The surface this binder covers on peroxiredoxin from Porticoccus sp. is a hydrophobic patch built around two phenylalanines, with polar and charged side chains along its rim. All structures and binding outcomes here come from computation, and none has been measured.

Target sequence: MSNKVPSVIFKTRVRGESVGGRSPFIWKDISTEDVFSGKNVVIFSLSAVFTETSSRNHLPDYDAKYEELKSLGVDDVYCLSVSAPFTMLQWAKNLGLKHVKMLPDSHGNFTRLMGMLVKKGPGEVSWRYSAHVVDGEIKQLFAETGMMDDCPDDPFECSDVDTMISYLKK

Starting minibinder, 69 residues: GESIKELKQRVIAHGRAMGDFEDPETLELMKKIYDVQMKLIMEGFKDRDLILEFFSLYDELIEIKKALQ

This is the structural model for those sequences.
């Protein structure tokens, strides 16, 4: 793989205007260019939303240290998962997030092309990783060790926000 | 019986599958189910009544989905 992020379309859903007291979801496409072009971006990807490590540690820790990341030059922080858009948005709402943006990779295309897609039971999920990406170029990738299908563990040793901050300070 | 570990895995799988539901009539029930799932995560899946509530609400969601098809 080159040092550039994969070129994909993230097919997301957003809440549309209220109709008859309801706000239906509508499709919205977000491209790789929309996310990364001309920006200093930190991403992290996790195996499942609404799970313990992701909900207690990975996502909240990045959200809590967003201002420190910004002071180090980071423009945006995105959380990726191979998950449905509504699920990720509701998860973010339940966690009371203030800063981190959800980027659903629902079809798994970005995750597959990053080499981080693994099998889990009957489905596919992201291996846990973080990356520093500048104008679409991957400057640093922190992938958890031991990547395998149906991993019995959920390692969380290097993709955390503190490792990212230590790297950015160098 | 089903162990707590097995129940946790079923809860996670149901929450993941629920994300594909699109009907406006299910949105408020889905939010309630996700609220219960978050409570389970935060208390460590120790509250058996809350686990049963999750599955009861999910069963209700499935019945609504069948009626809409």

Binder helix 2 lays L27, M30, K31 and Y34 against target F86, and Y34, Q37, M38 and I41 against target F50. From helix 1, K8 pairs with target E52, I12 rests on T51, and R16 hydrogen-bonds to the target backbone at V82 and E124.

The first mutant, Q37I with M42Y and G44Y, renders the binder far weaker in predicted binding. Q37 normally hydrogen-bonds to the backbone of target F50, the M42 backbone bonds to target R56, and loop residue G44 grazes E52 and R56. The mutant cannot be placed reliably, so a lost hydrogen bond and crowding by the tyrosines are only possible explanations.

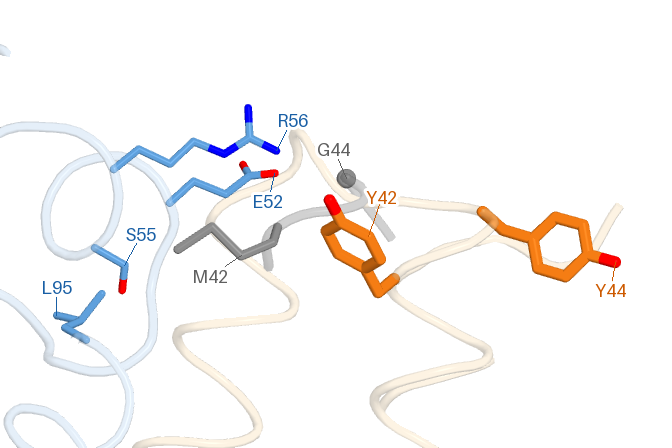
M42Y and G44Y, laid onto the earlier pose near target E52, S55 and R56, with old side chains gray, new ones orange and target residues blue. These views use one predicted model apiece and draw its polar contacts as dashes; the text counts only contacts that most of the models share.

The predicted change in binding for A13H, G19E and K31E is an increase. On helix 1, G19 hardly reaches the target, whereas E19 lies against S83, A84 and T87 and hydrogen-bonds to the A84 backbone. E31 keeps the lysine's packing on target F86 and Q90 while removing a positive charge close to target R15 and K93. Position 13 makes no lasting contact either way. Elsewhere, binder M42 gains target S55 and R16 loses its bond to E124. Either glutamate could explain the gain, and all three replacements enter the working design.

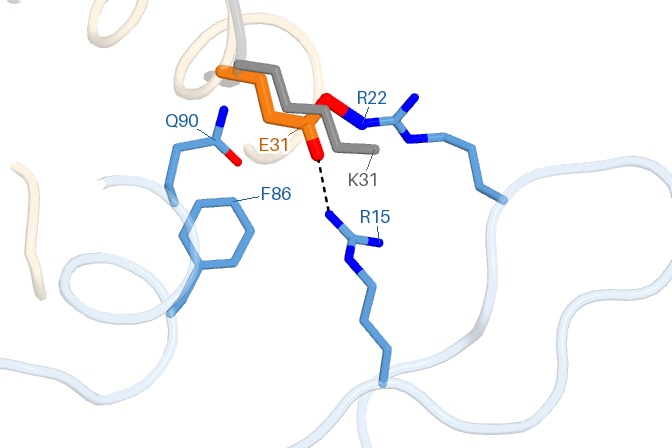
K31E beside target R15, R22, F86 and Q90.

The binder is next modified through M42K, and its modelled affinity falls. At the end of helix 2, methionine packs against target S55 and bonds through its backbone to R56; lysine only brushes R56, perhaps because the positive charges repel. Binder E19 also loses its hold on target S83, T87 and the A84 backbone, despite new contacts elsewhere on helix 1.

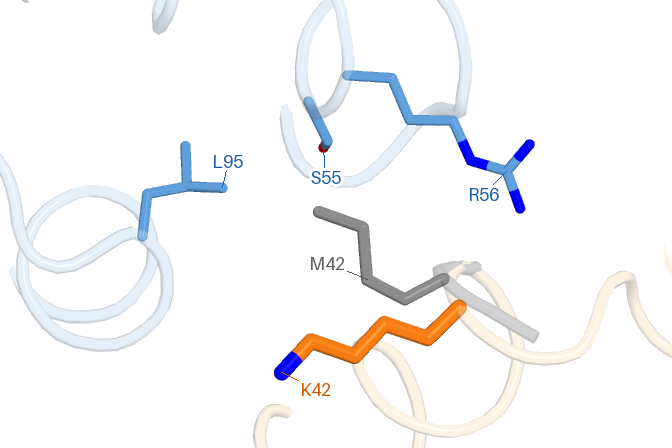
M42K near target S55, R56 and L95.

With E22T, T26I and E31K introduced, predicted affinity drops sharply. Loop residue 22 gives up packing on target W27 and merely skims R13, while position 26 has no steady contact before or after. K31 returns a positive charge to the neighbourhood of target R15 and loses Q90, and the same E19 contacts disappear. Repulsion is a plausible contributor, though it is not isolated.

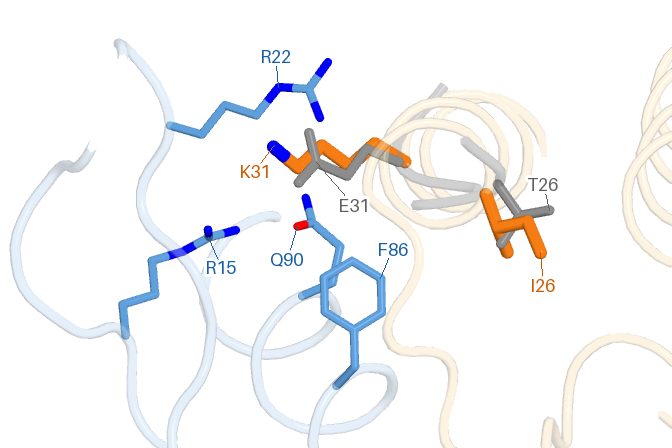
E31K and T26I with target R15, R22, F86 and Q90.

L27Q leaves the binder about equally potent in predicted binding. Glutamine keeps the leucine's contact with target F86 and adds F25, suggesting that this spot on helix 2 tolerates a neutral polar group. The working design retains leucine.

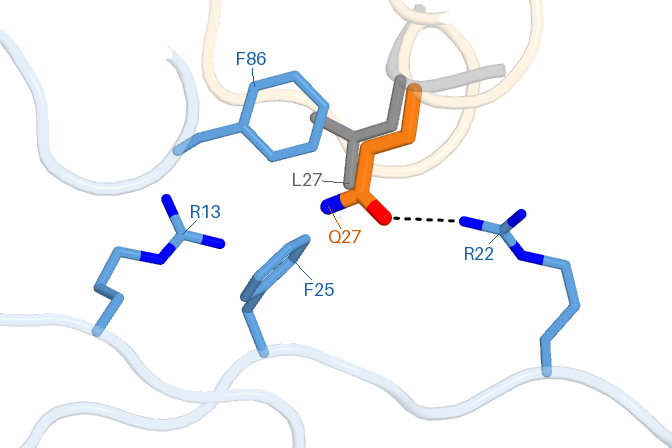
L27Q beside target F25 and F86.

For E31K with E43L, the computed change in binding is a large decrease. Position 43 loses only a glancing contact with target R56. K31 still packs against target F86 and Q90 but again sits near R15, which points to charge more than fit. Binder E19 again loses its contacts, and new ones from D20 to target R13 and W27 evidently do not compensate.

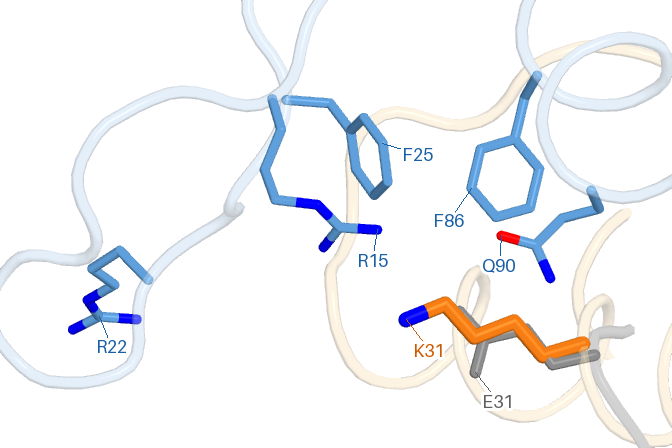
E31K among target R15, R22, F25, F86 and Q90.

Through D20E and D35K, the binder's predicted affinity rises. Neither acid at position 20 contacts the target steadily, and on helix 2 the hydrogen bond from D35 to target N94 gives way to a faint touch from lysine. The contacts do not explain the gain. Both replacements join the working design.

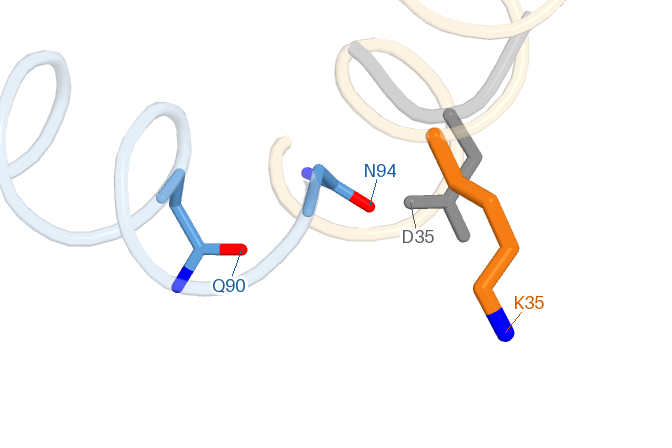
D35K near target Q90 and N94.

With E22D, I41L and F45N in place, expected affinity falls. D22 forms a salt bridge to target R13, and L41 keeps the isoleucine's contacts with F50, T51 and E52 while adding S55. However, loop residue 45 loses its light contact with target E52, binder K8 loses its salt bridge to that glutamate, and M38 leaves target S55. The disturbance around E52 may outweigh the gains.

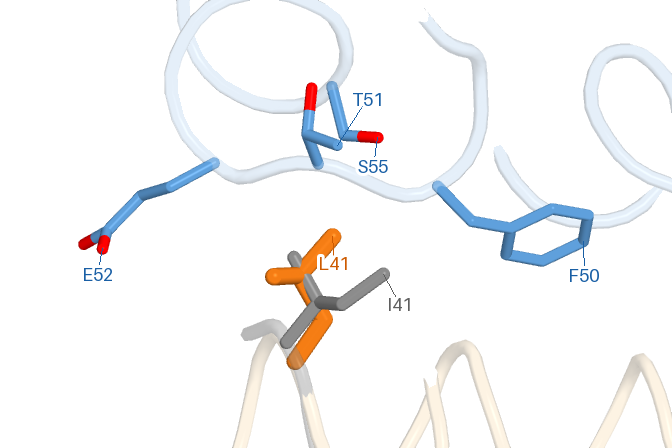
I41L against target F50, T51, E52 and S55.

E19Y renders the binder much less potent in modelled binding. Tyrosine still leans on target A84 but loses S83, T87 and the backbone hydrogen bond. A carboxylate is a good acceptor for a backbone NH, and the bulky ring probably cannot reproduce that geometry. This single replacement is direct evidence that E19 matters to the prediction.

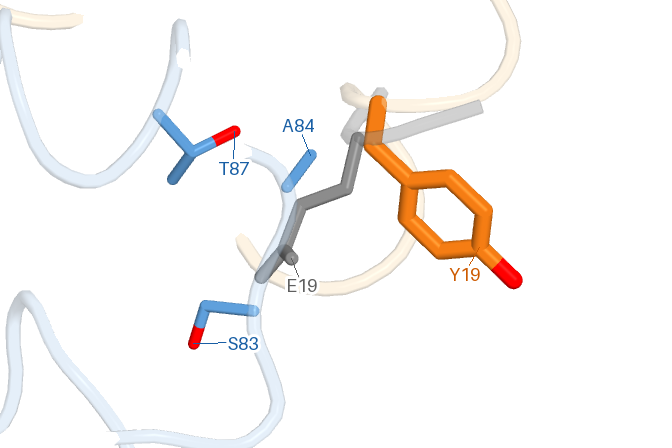
E19Y beside target S83, A84 and T87.

The predicted effect of E19M with E31P is a steep decrease in binding. No dependable pose emerges, so the explanation rests on chemistry. Methionine lacks the carboxylate that bonds to target A84, and proline is likely to distort helix 2 where E31 meets target F86 and Q90.

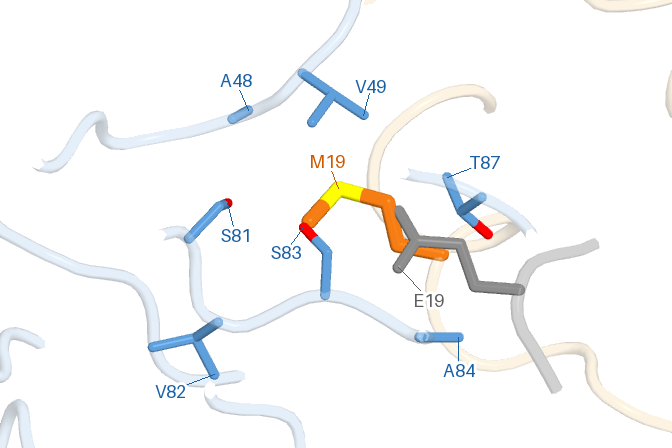
E19M with target V82, S83, A84 and T87.

When the binder is modified through R16E, its computed affinity falls a long way. In the working design this helix 1 arginine only grazes target V125, and the glutamate only grazes A48; binder M42 also loses target S55. Such small contact changes do not account for the loss. Reversing the charge in the region of target E124 might contribute.

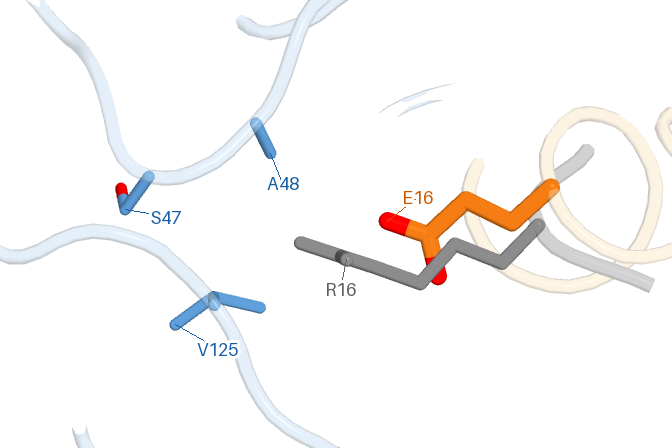
R16E near target S47, A48 and V125.

With L27D, Y34L and I41K introduced, predicted affinity drops heavily. The original residues span the patch: L27 on target F86, Y34 across both phenylalanines, and I41 on F50, T51 and E52. The mutant has no trustworthy placement. Adding charges to this largely hydrophobic face while removing its central ring could well disrupt it, but the effects cannot be separated.

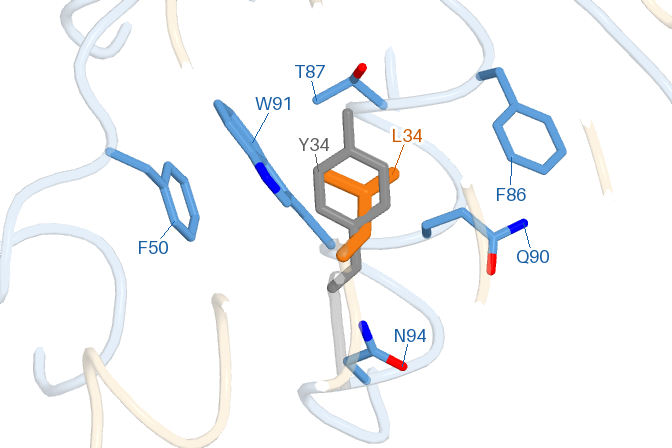
Y34L among target F50, F86, T87 and Q90.

E19Y with E31F makes predicted binding far weaker. Both glutamates go, one from target S83, A84 and T87, the other from F86 and Q90, and the new pose is too uncertain to read. Since E19Y alone is already very costly, this says little about phenylalanine at 31.

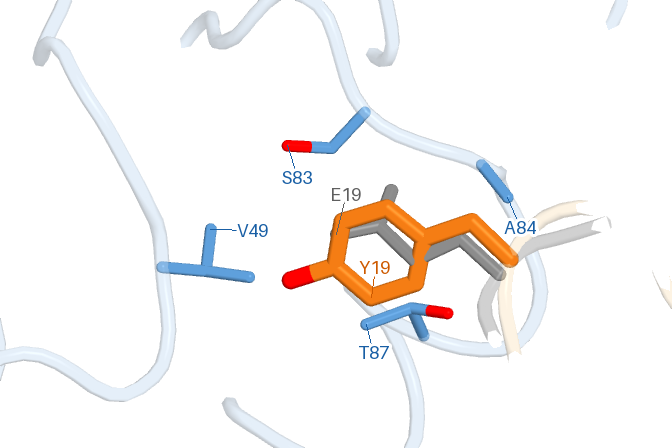
E19Y, laid onto the earlier pose beside target V49, S83, A84 and T87.

For L27E and M38L, the modelled change in binding is a decrease. E27 still touches target F86, while L38 keeps F50, N94 and L95 but loses the methionine's contact with S55. The shorter reach of leucine, a charge beside the F86 ring, or both may be responsible.

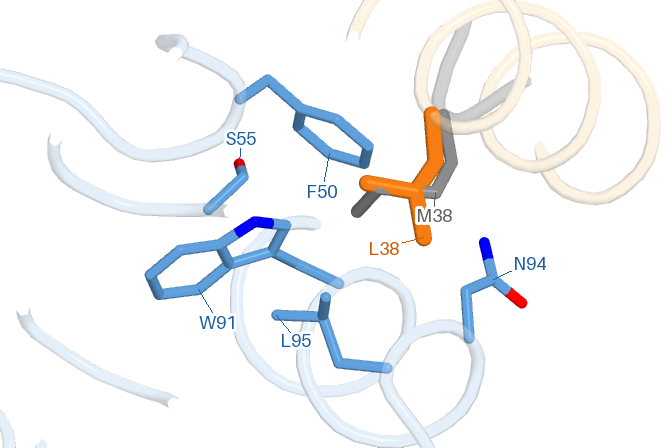
M38L with target F50, S55, N94 and L95.

The binder is altered through E22P, and its expected affinity falls. Glutamate lightly touches target R13 and W27, and proline only R13. So marginal a contact explains little; proline may instead constrain the loop between helices 1 and 2 unfavourably.

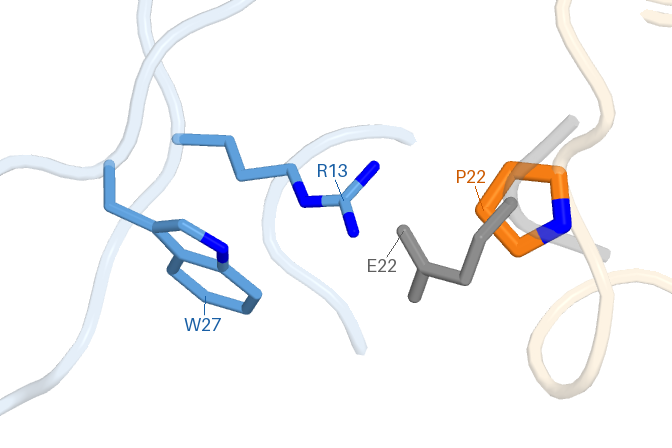
E22P near target R13 and W27.

With K8R introduced, predicted affinity rises. Arginine preserves the salt bridge from helix 1 to target E52 and also packs against that residue, probably because its broad guanidinium group offers more surface than the lysine amine. The M42 backbone loses its bond to target R56, but the balance is favourable and R8 is carried forward.

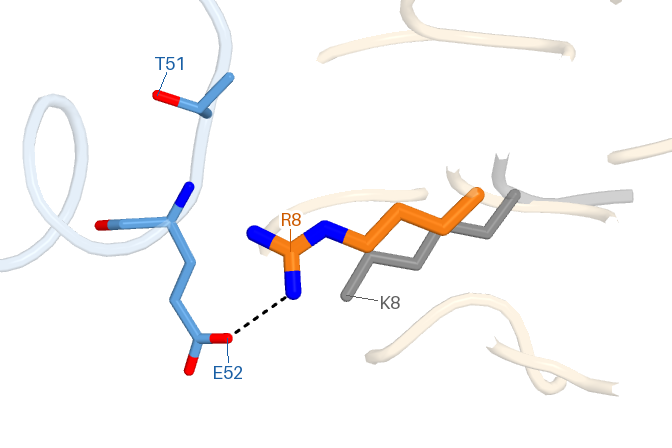
K8R beside target T51 and E52.

Y34I renders the binder far less potent in computed binding. Isoleucine still meets target F50, F86 and Q90, but loses both the packing and the hydrogen bond that tyrosine makes with T87. Nearby, binder I41 loses target T51, and M38 exchanges S55 for W91. Hydrophobicity alone seems insufficient here without the tyrosine's reach and hydroxyl.

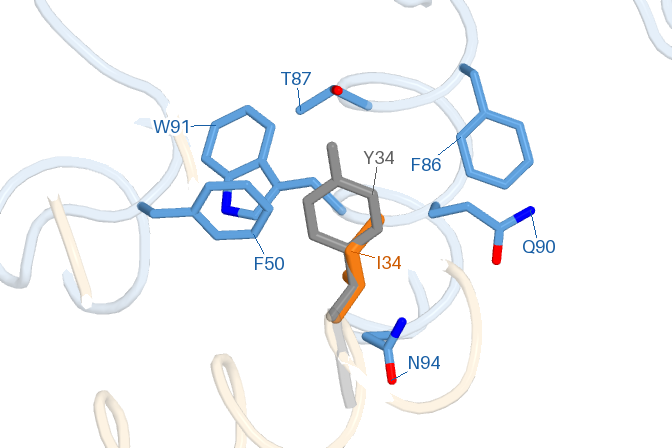
Y34I among target F50, F86, T87, Q90 and W91.

The best design is therefore the one carrying K8R, A13H, G19E, D20E, K31E and D35K. It is predicted to bind far better than the start, and its interface is modelled with confidence.

Final sequence: GESIKELRQRVIHHGRAMEEFEDPETLELMEKIYKVQMKLIMEGFKDRDLILEFFSLYDELIEIKKALQ

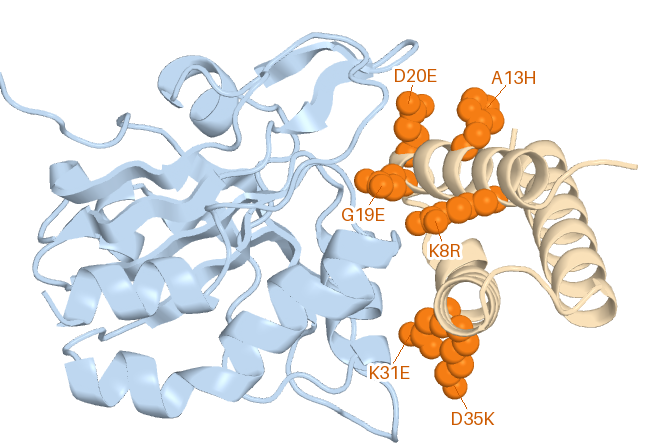
The whole final complex, with the target pale blue, the binder pale orange and side chains that differ from the start as orange spheres.

For this target, the predictions favour a helix 2 that covers F50 and F86, centred on a tyrosine at binder position 34 that also hydrogen-bonds to target T87. Binder L27, M30, Q37, M38, I41 and M42 supply the surrounding packing, with glutamine tolerated at 27. At the rim they favour arginine at 8 for target E52, arginine at 16, which in the final model bonds to target V82 and S83, and glutamate at 19 for the A84 backbone. Acids appear to suit the basic edge, where binder E28 and E31 pair with target R22 and R15, although 28 is never varied and 31 never changes alone. The predictions argue against isoleucine at 34, tyrosine at 19, glutamate at 16, proline at 22, and lysine facing a target arginine, at 42 and probably at 31.